The binder covered a largely hydrophobic, mostly helical face of the Caenorhabditis acyl carrier protein, where aromatic rings and methionines lie among a few glutamates. All structures and binding effects described here were computed, not measured.

Target: MFEEYLNAPTVEGKVQQLIGFLVQKDASEIGNDFAFRDEDPDRAEYFNTMIAEALTSFFNVPSDLSDVEPLNTVQDIVDRINNAE

Starting minibinder: SLDEEKKDTLLKFVSFLLLAYLRDYYSPDNKEVGNKIKEKGEEMKEIVRNADMGDLEKIKEELSEIVKELHDFLGIEYDEEEFKKEVEKAYNLN

This is the structural model for those sequences.
Amino acid sequence: MFEEYLNAPTVEGKVQQLIGFLVQKDASEIGNDFAFRDEDPDRAEYFNTMIAEALTSFFNVPSDLSDVEPLNTVQDIVDRINNAE
Amino acid sequence: SLDEEKKDTLLKFVSFLLLAYLRDYYSPDNKEVGNKIKEKGEEMKEIVRNADMGDLEKIKEELSEIVKELHDFLGIEYDEEEFKKEVEKAYNLN
Repeated sequence: MFEEYLNAPTVEGKVQQLIGFLVQKDASEIGNDFAFRDEDPDRAEYFNTMIAEALTSFFNVPSDLSDVEPLNTVQDIVDRINNAE
Repeated sequence: SLDEEKKDTLLKFVSFLLLAYLRDYYSPDNKEVGNKIKEKGEEMKEIVRNADMGDLEKIKEELSEIVKELHDFLGIEYDEEEFKKEVEKAYNLN
């Protein structure tokens, strides 16, 4: 389980695995343009909390709720990780 | 070094546990649950950060105590032997 969710070789793959975990879909169903907020508009606080924690703990990109609120797609998350240096 | 790799892997393991507990139990209507899960997740991360990687049994016991407290708080059953097996699997991934 743990190995399956974070074993992708790229940042893109890892974020696809993360979002698949959060929406309970296989990572292969999660493209970089996947708009996770459109899929579940009533779960905004859930996404903010979970993504902030994942960015901080897994990707070592310290993030609070306000940092995550404007992120809408897998690509947005990937861009934040890559821009953090 | 192998110890640094094992510590990194265990840190990711406890971070995954934190995400899994949040996914299953977090509710915006009850932030107390989310706060407790985050608190226990940080305690587990600190145990791993300070751990002697040569002493897997101590790591298992200390993490087990935290998880038991969290399961007691959540009102869910705790299978200590299964949890310790998962810790050992993560410790041995590298």

The binder's first helix made most of the contacts: K12, F13, S15 and F16 gathered around target F2 and F58, L19 lay against target M50, and R23 reached target F21. From helix 2, K45 formed a salt bridge with target E53.

Round 1 combined K12W, F16M and R23Y. K12 had touched target F2 and F58, F16 target M1, F2, Y5 and F21, and R23 had hydrogen-bonded to target F21's backbone. Honestly, the mutant looked like a large step backward in the prediction. No reliable pose emerged to explain why.

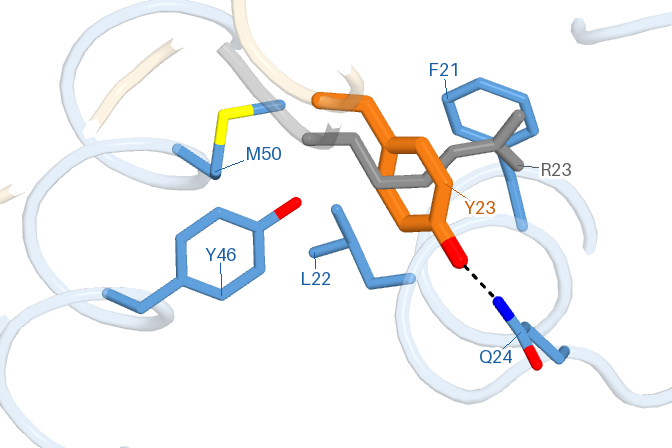
R23Y is shown with the old side chain gray, the new one orange, and target F21, Q24 and Y46 blue. In every panel, a dashed line is a polar contact in that particular model; the discussion ignores those that don't recur across predictions.

Round 2 made R23I alone, replacing the arginine bonded to target F21. The predicted effect on binding was detrimental. Isoleucine still touched F21, but the binder shifted, taking K12 and F13 off target F2. The lost hydrogen bond had probably helped position the helix.

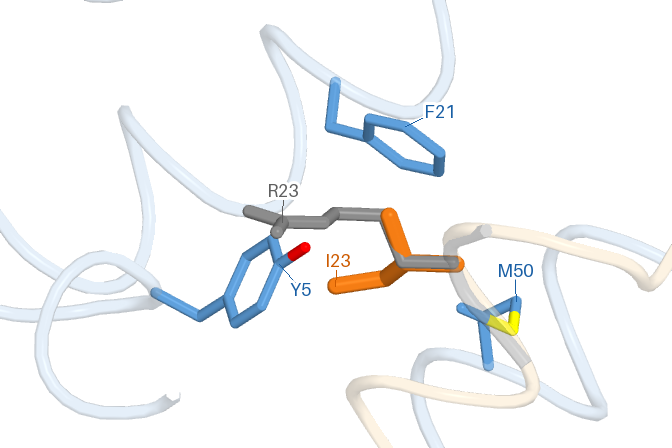
R23I near target Y5, F21 and M50, with the old binder laid onto the new pose.

Round 3 brought S15A, L18Y and E42D. S15 had rested on target F58 and L18 on target E53, with E42's negative charge close to that glutamate. The set was predicted to enhance affinity and became the running best. A15 and Y18 kept those partners, D42 made no lasting contact, and binder T9 reached target F2. Less repulsion or better nonpolar packing could explain the gain.

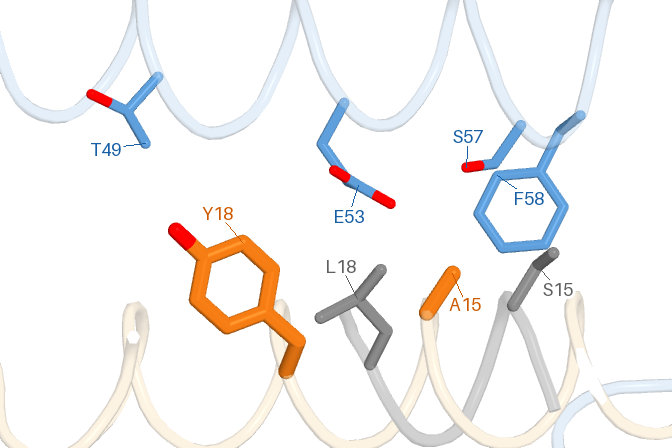
S15A and L18Y beside target E53, S57 and F58.

Round 4 tried V87L in helix 4, where the valine had no stable target contact. The variant was expected to bind about as well as the running best and was not kept. Leucine also stayed off the target, presumably why it mattered little.

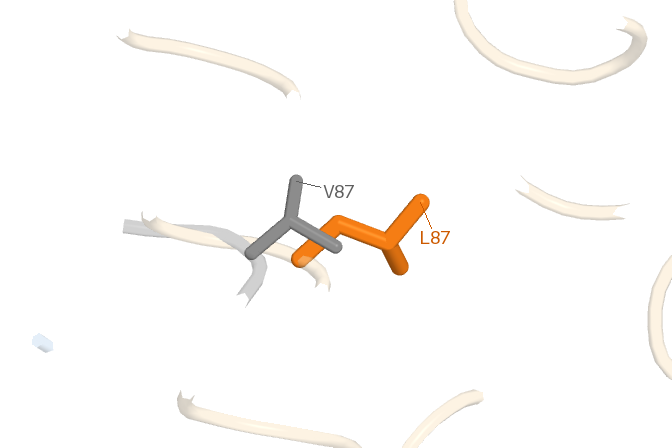
V87L, with no target residue close enough to draw.

Round 5 paired S27D, at a loop serine that grazed target R43, with G34V, off the interface in helix 2. The modelled mutant looked like an improvement and was carried forward. Neither new residue held on to the target, so contacts did not explain it. Replacing a flexible glycine may have steadied the helix, though the mutations were never separated.

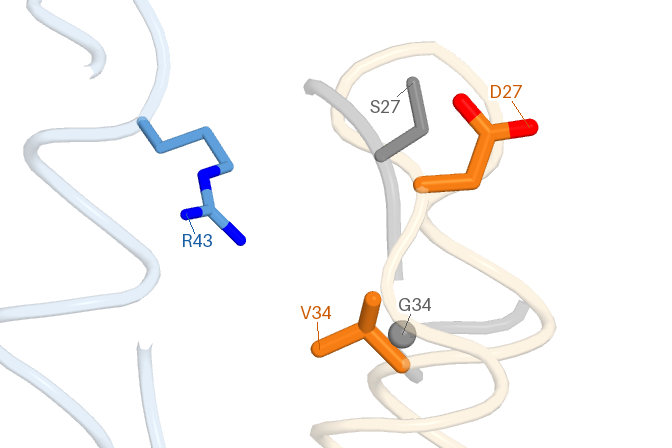
S27D and G34V, shown with target R43.

Round 6 made K40Y, at a helix 2 lysine with no regular target partner. Its computed effect on binding was favorable, and it joined the running best. The tyrosine found no partner either, but binder A90 now met target F2, and binder E86 approached target E3. Any benefit was probably indirect, through the packing of the helices.

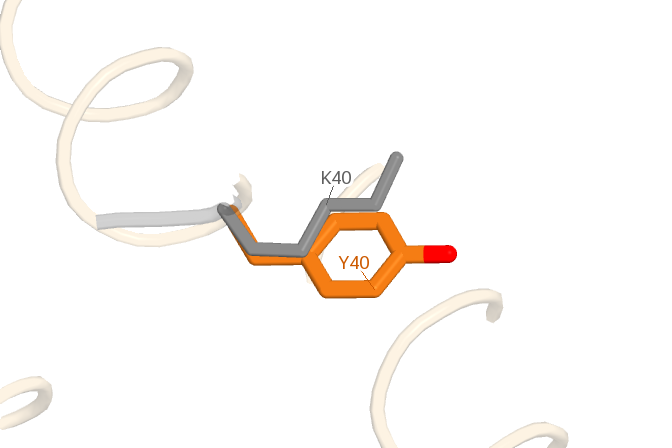
K40Y, with no target residue within drawing distance.

Round 7 combined Y18N and L19M. Y18 had leaned on target E53, and L19 on target M50, E53 and F58. The prediction marked the pair as affinity-reducing. Methionine kept leucine's partners and added target A54, whereas asparagine lost contact. The missing ring was a plausible cause, although methionine's flexibility could also have contributed.

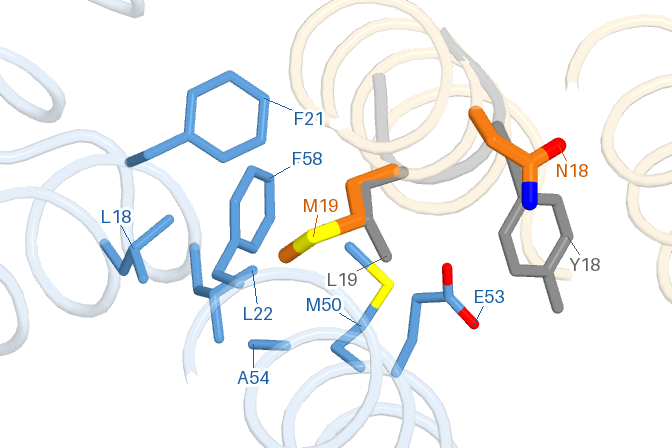
L19M and Y18N near target M50, E53, A54 and F58.

Round 8 introduced A15I and R23P. A15 had sat against target F58, and R23 against target F21, Q24 and Y46. The variant was predicted to bind far less avidly than the running best. I15 met target S57 instead, P23 only brushed the surface, and binder L19 left target E53 and F58. Proline cannot donate arginine's hydrogen bond and may have distorted the helix, while isoleucine may have been too bulky.

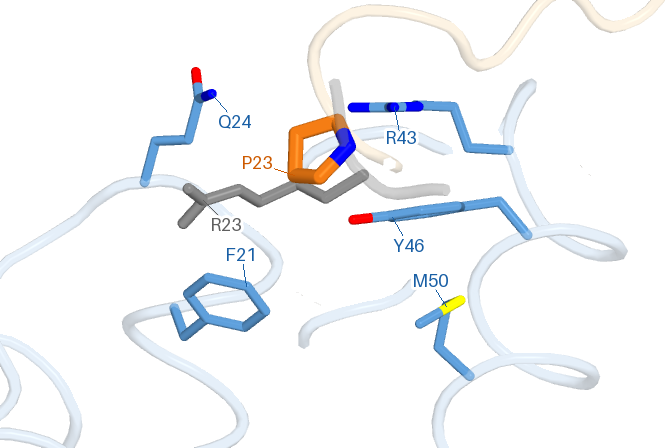
R23P beside target F21, Q24, R43 and Y46.

Round 9 made L19A, E86T and L93F. L19 had spanned target M50, E53 and F58, E86 had lain near target E3, and L93 had touched target F2 and E3. In the model, this looked like a big step backward. A19 touched only target F21, F93 only target E3, and binder R23 lost its hydrogen bond. Lost packing probably outweighed any relief from removing E86's charge.

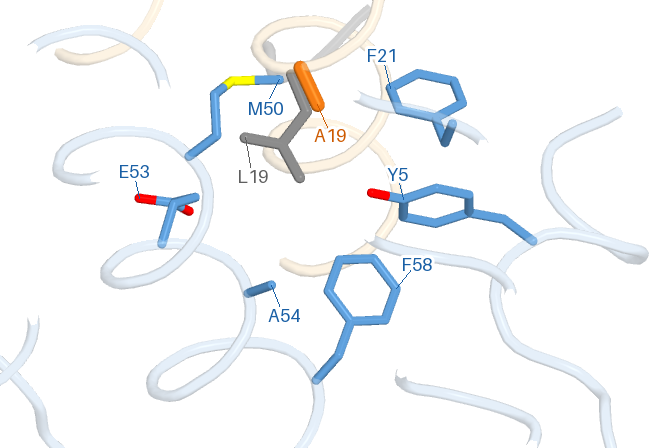
L19A among target F21, M50, E53 and F58.

Round 10 tested F13I, at a ring that had rested on target F2. The predicted effect was strongly detrimental. Isoleucine still reached F2, but binder A90 and L93 no longer did. This suggested that the phenylalanine organized a cluster around F2 that a shorter, branched side chain could not support.

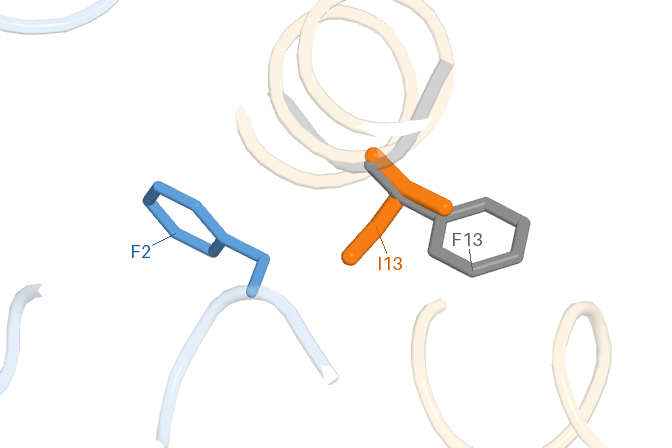
F13I next to target F2.

Round 11 combined T9I, A15K and F16P. T9 had touched target F2, A15 target F58, and F16 target M1, F2, Y5 and F21. The set was computed to reduce affinity sharply. I9 lost contact, K15 bonded to target S57's backbone, and P16 kept only F2, which binder K12 and F13 both left. A mid-helix proline in place of a broad ring was the likeliest culprit, though it was not isolated.

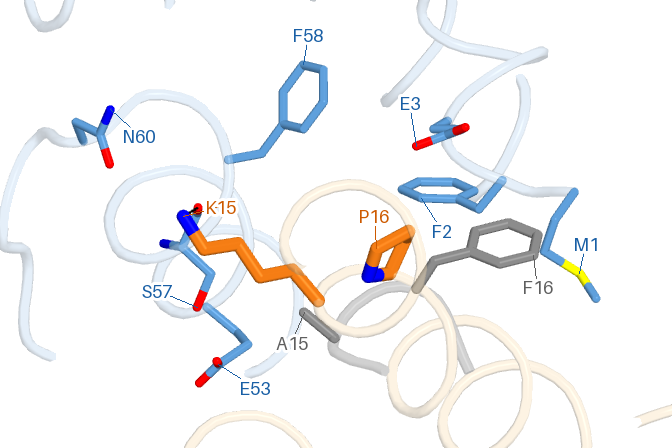
F16P and A15K near target M1, F2, S57 and F58.

Round 12 made A20F, where alanine had only skimmed target F21. The variant was expected to bind less avidly than the running best. The new ring did settle against F21, but binder A90 came off target F2. The extra bulk may have altered how the binder sat.

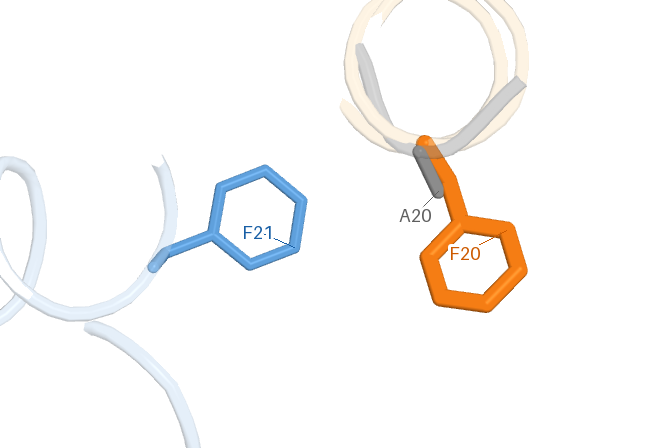
A20F beside target F21.

Round 13 tried Y26L, at a loop tyrosine lying against target Y46. Honestly, the modelled mutant looked like a step backward. Leucine touched target R43 and Y46, while binder A90 again left target F2. An aromatic partner may suit Y46 better, though the contacts gave no clear answer.

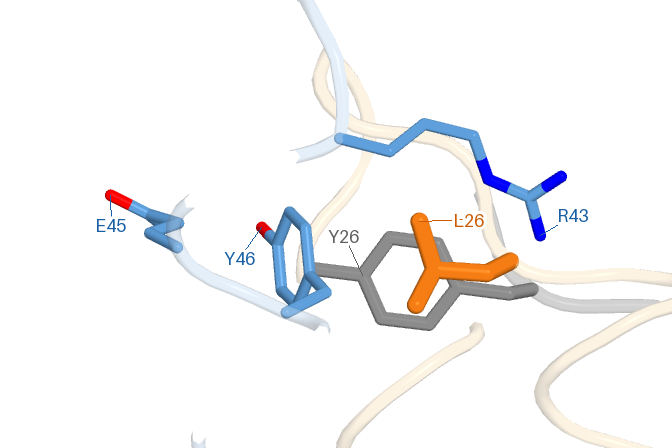
Y26L with target R43, E45 and Y46.

Round 14 brought L19S, R23W and E86Q. L19 had covered target M50, E53 and F58, R23 had bonded to target F21, and E86 had neighbored target E3. The computed effect was severely detrimental. S19 kept only M50 and hydrogen-bonded to target Y5, W23 lay on F21 without the backbone bond, and Q86 had no partner. Losing both leucine's packing and arginine's bond probably accounted for much of it.

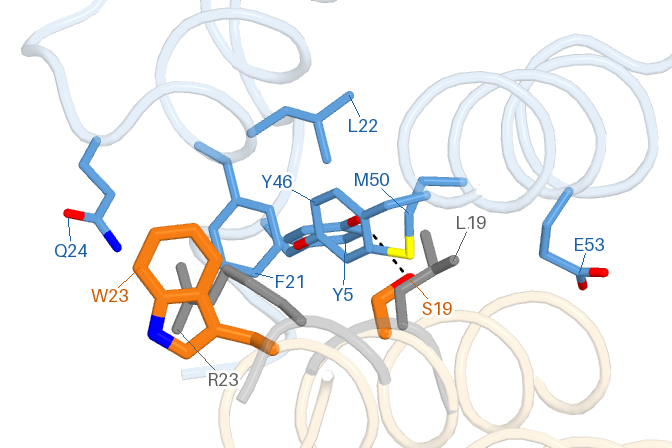
R23W and L19S near target Y5, F21, Q24 and M50.

Round 15 combined A15S, F16Y and L19R, at residues that had covered the target from F2 and F21 across to M50 and F58. The prediction was strongly affinity-reducing. S15 and R19 both left F58 and engaged target E53, by a hydrogen bond and a salt bridge respectively, while Y16 lost F21. The polar links apparently could not replace hydrophobic burial.

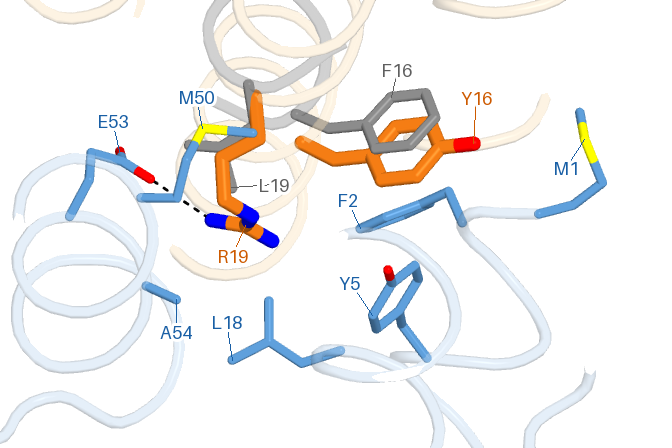
L19R and F16Y among target F2, Y5, M50 and E53.

Round 16 made A15S, Y18K and I76V. A15 had touched target F58 and Y18 target E53, while I76 lay in a loop off the interface. The variant was predicted to bind less avidly than the running best. S15 kept F58, K18 gained a salt bridge to E53, and V76 stayed clear. That charge pair may have been worth less than tyrosine's packing, but the other mutations could share the blame.

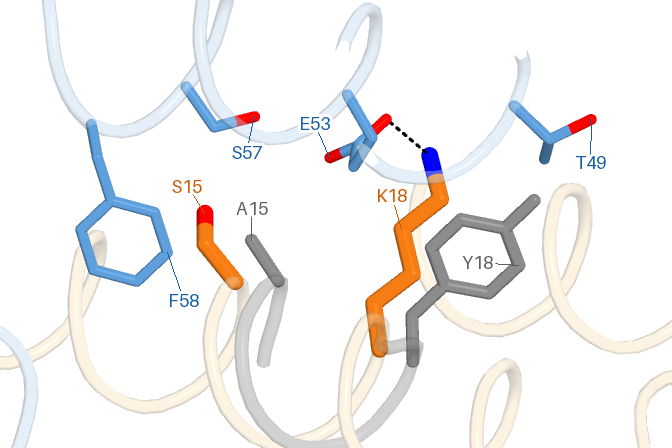
A15S and Y18K beside target E53, S57 and F58.

Round 17 combined F13M, R23Q and K45H. F13 had touched target F2, R23 target F21, Q24 and Y46, and K45 had paired with target E53. The mutant looked like a major step backward in the prediction. M13 kept F2 and Q23 kept the F21 hydrogen bond, but the glutamine missed Q24 and Y46, and H45 made no salt bridge. Those losses, or the missing ring at position 13, could each have contributed.

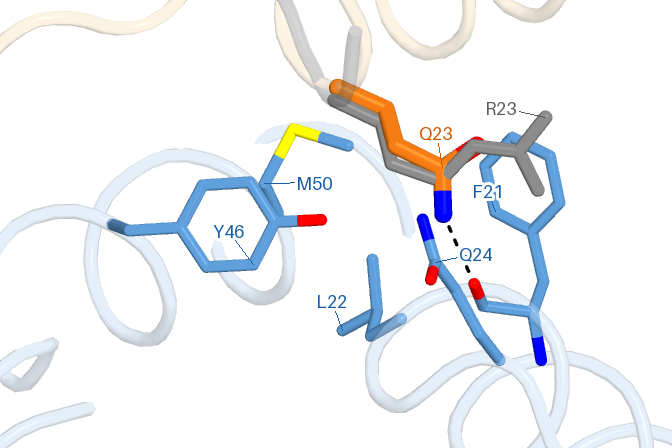
R23Q near target F21, Q24 and Y46.

The best design overall came from round 6 and carried S15A, L18Y, S27D, G34V, K40Y and E42D. It was predicted to bind far better than the start, with a confidently modelled interface.

Final design: SLDEEKKDTLLKFVAFLYLAYLRDYYDPDNKEVVNKIKEYGDEMKEIVRNADMGDLEKIKEELSEIVKELHDFLGIEYDEEEFKKEVEKAYNLN

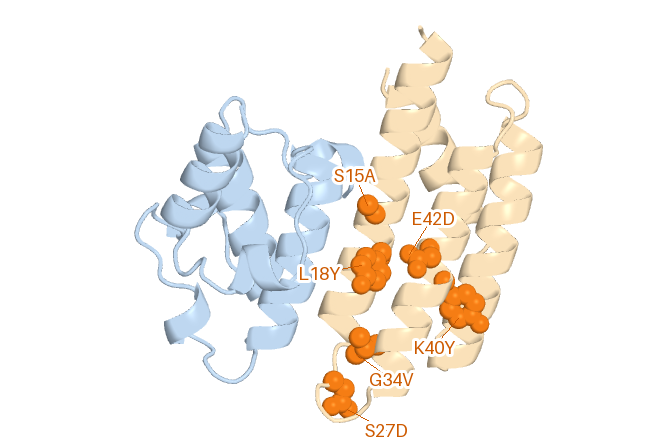
The whole final complex, with the target pale blue, the binder pale orange, and side chains that differ from the start as orange spheres.

The predictions favored a first helix with phenylalanine at 13 against target F2 and arginine at 23 bonding to target F21's backbone, along with a small residue at 20 and a loop tyrosine at 26 beside target Y46. Single mutations supported each of these. Less certainly, combined mutations pointed to binder F16 across target F2, Y5 and F21, binder L19 on target M50 and F58, a small A15 facing target F58, and binder Y18 and K45 at target E53, with binder acids kept at a distance. The predictions also rewarded some changes outside the contact surface. They disfavored designs that put proline in helix 1, added bulk at 15 or 20, or traded hydrophobic packing for polar contacts.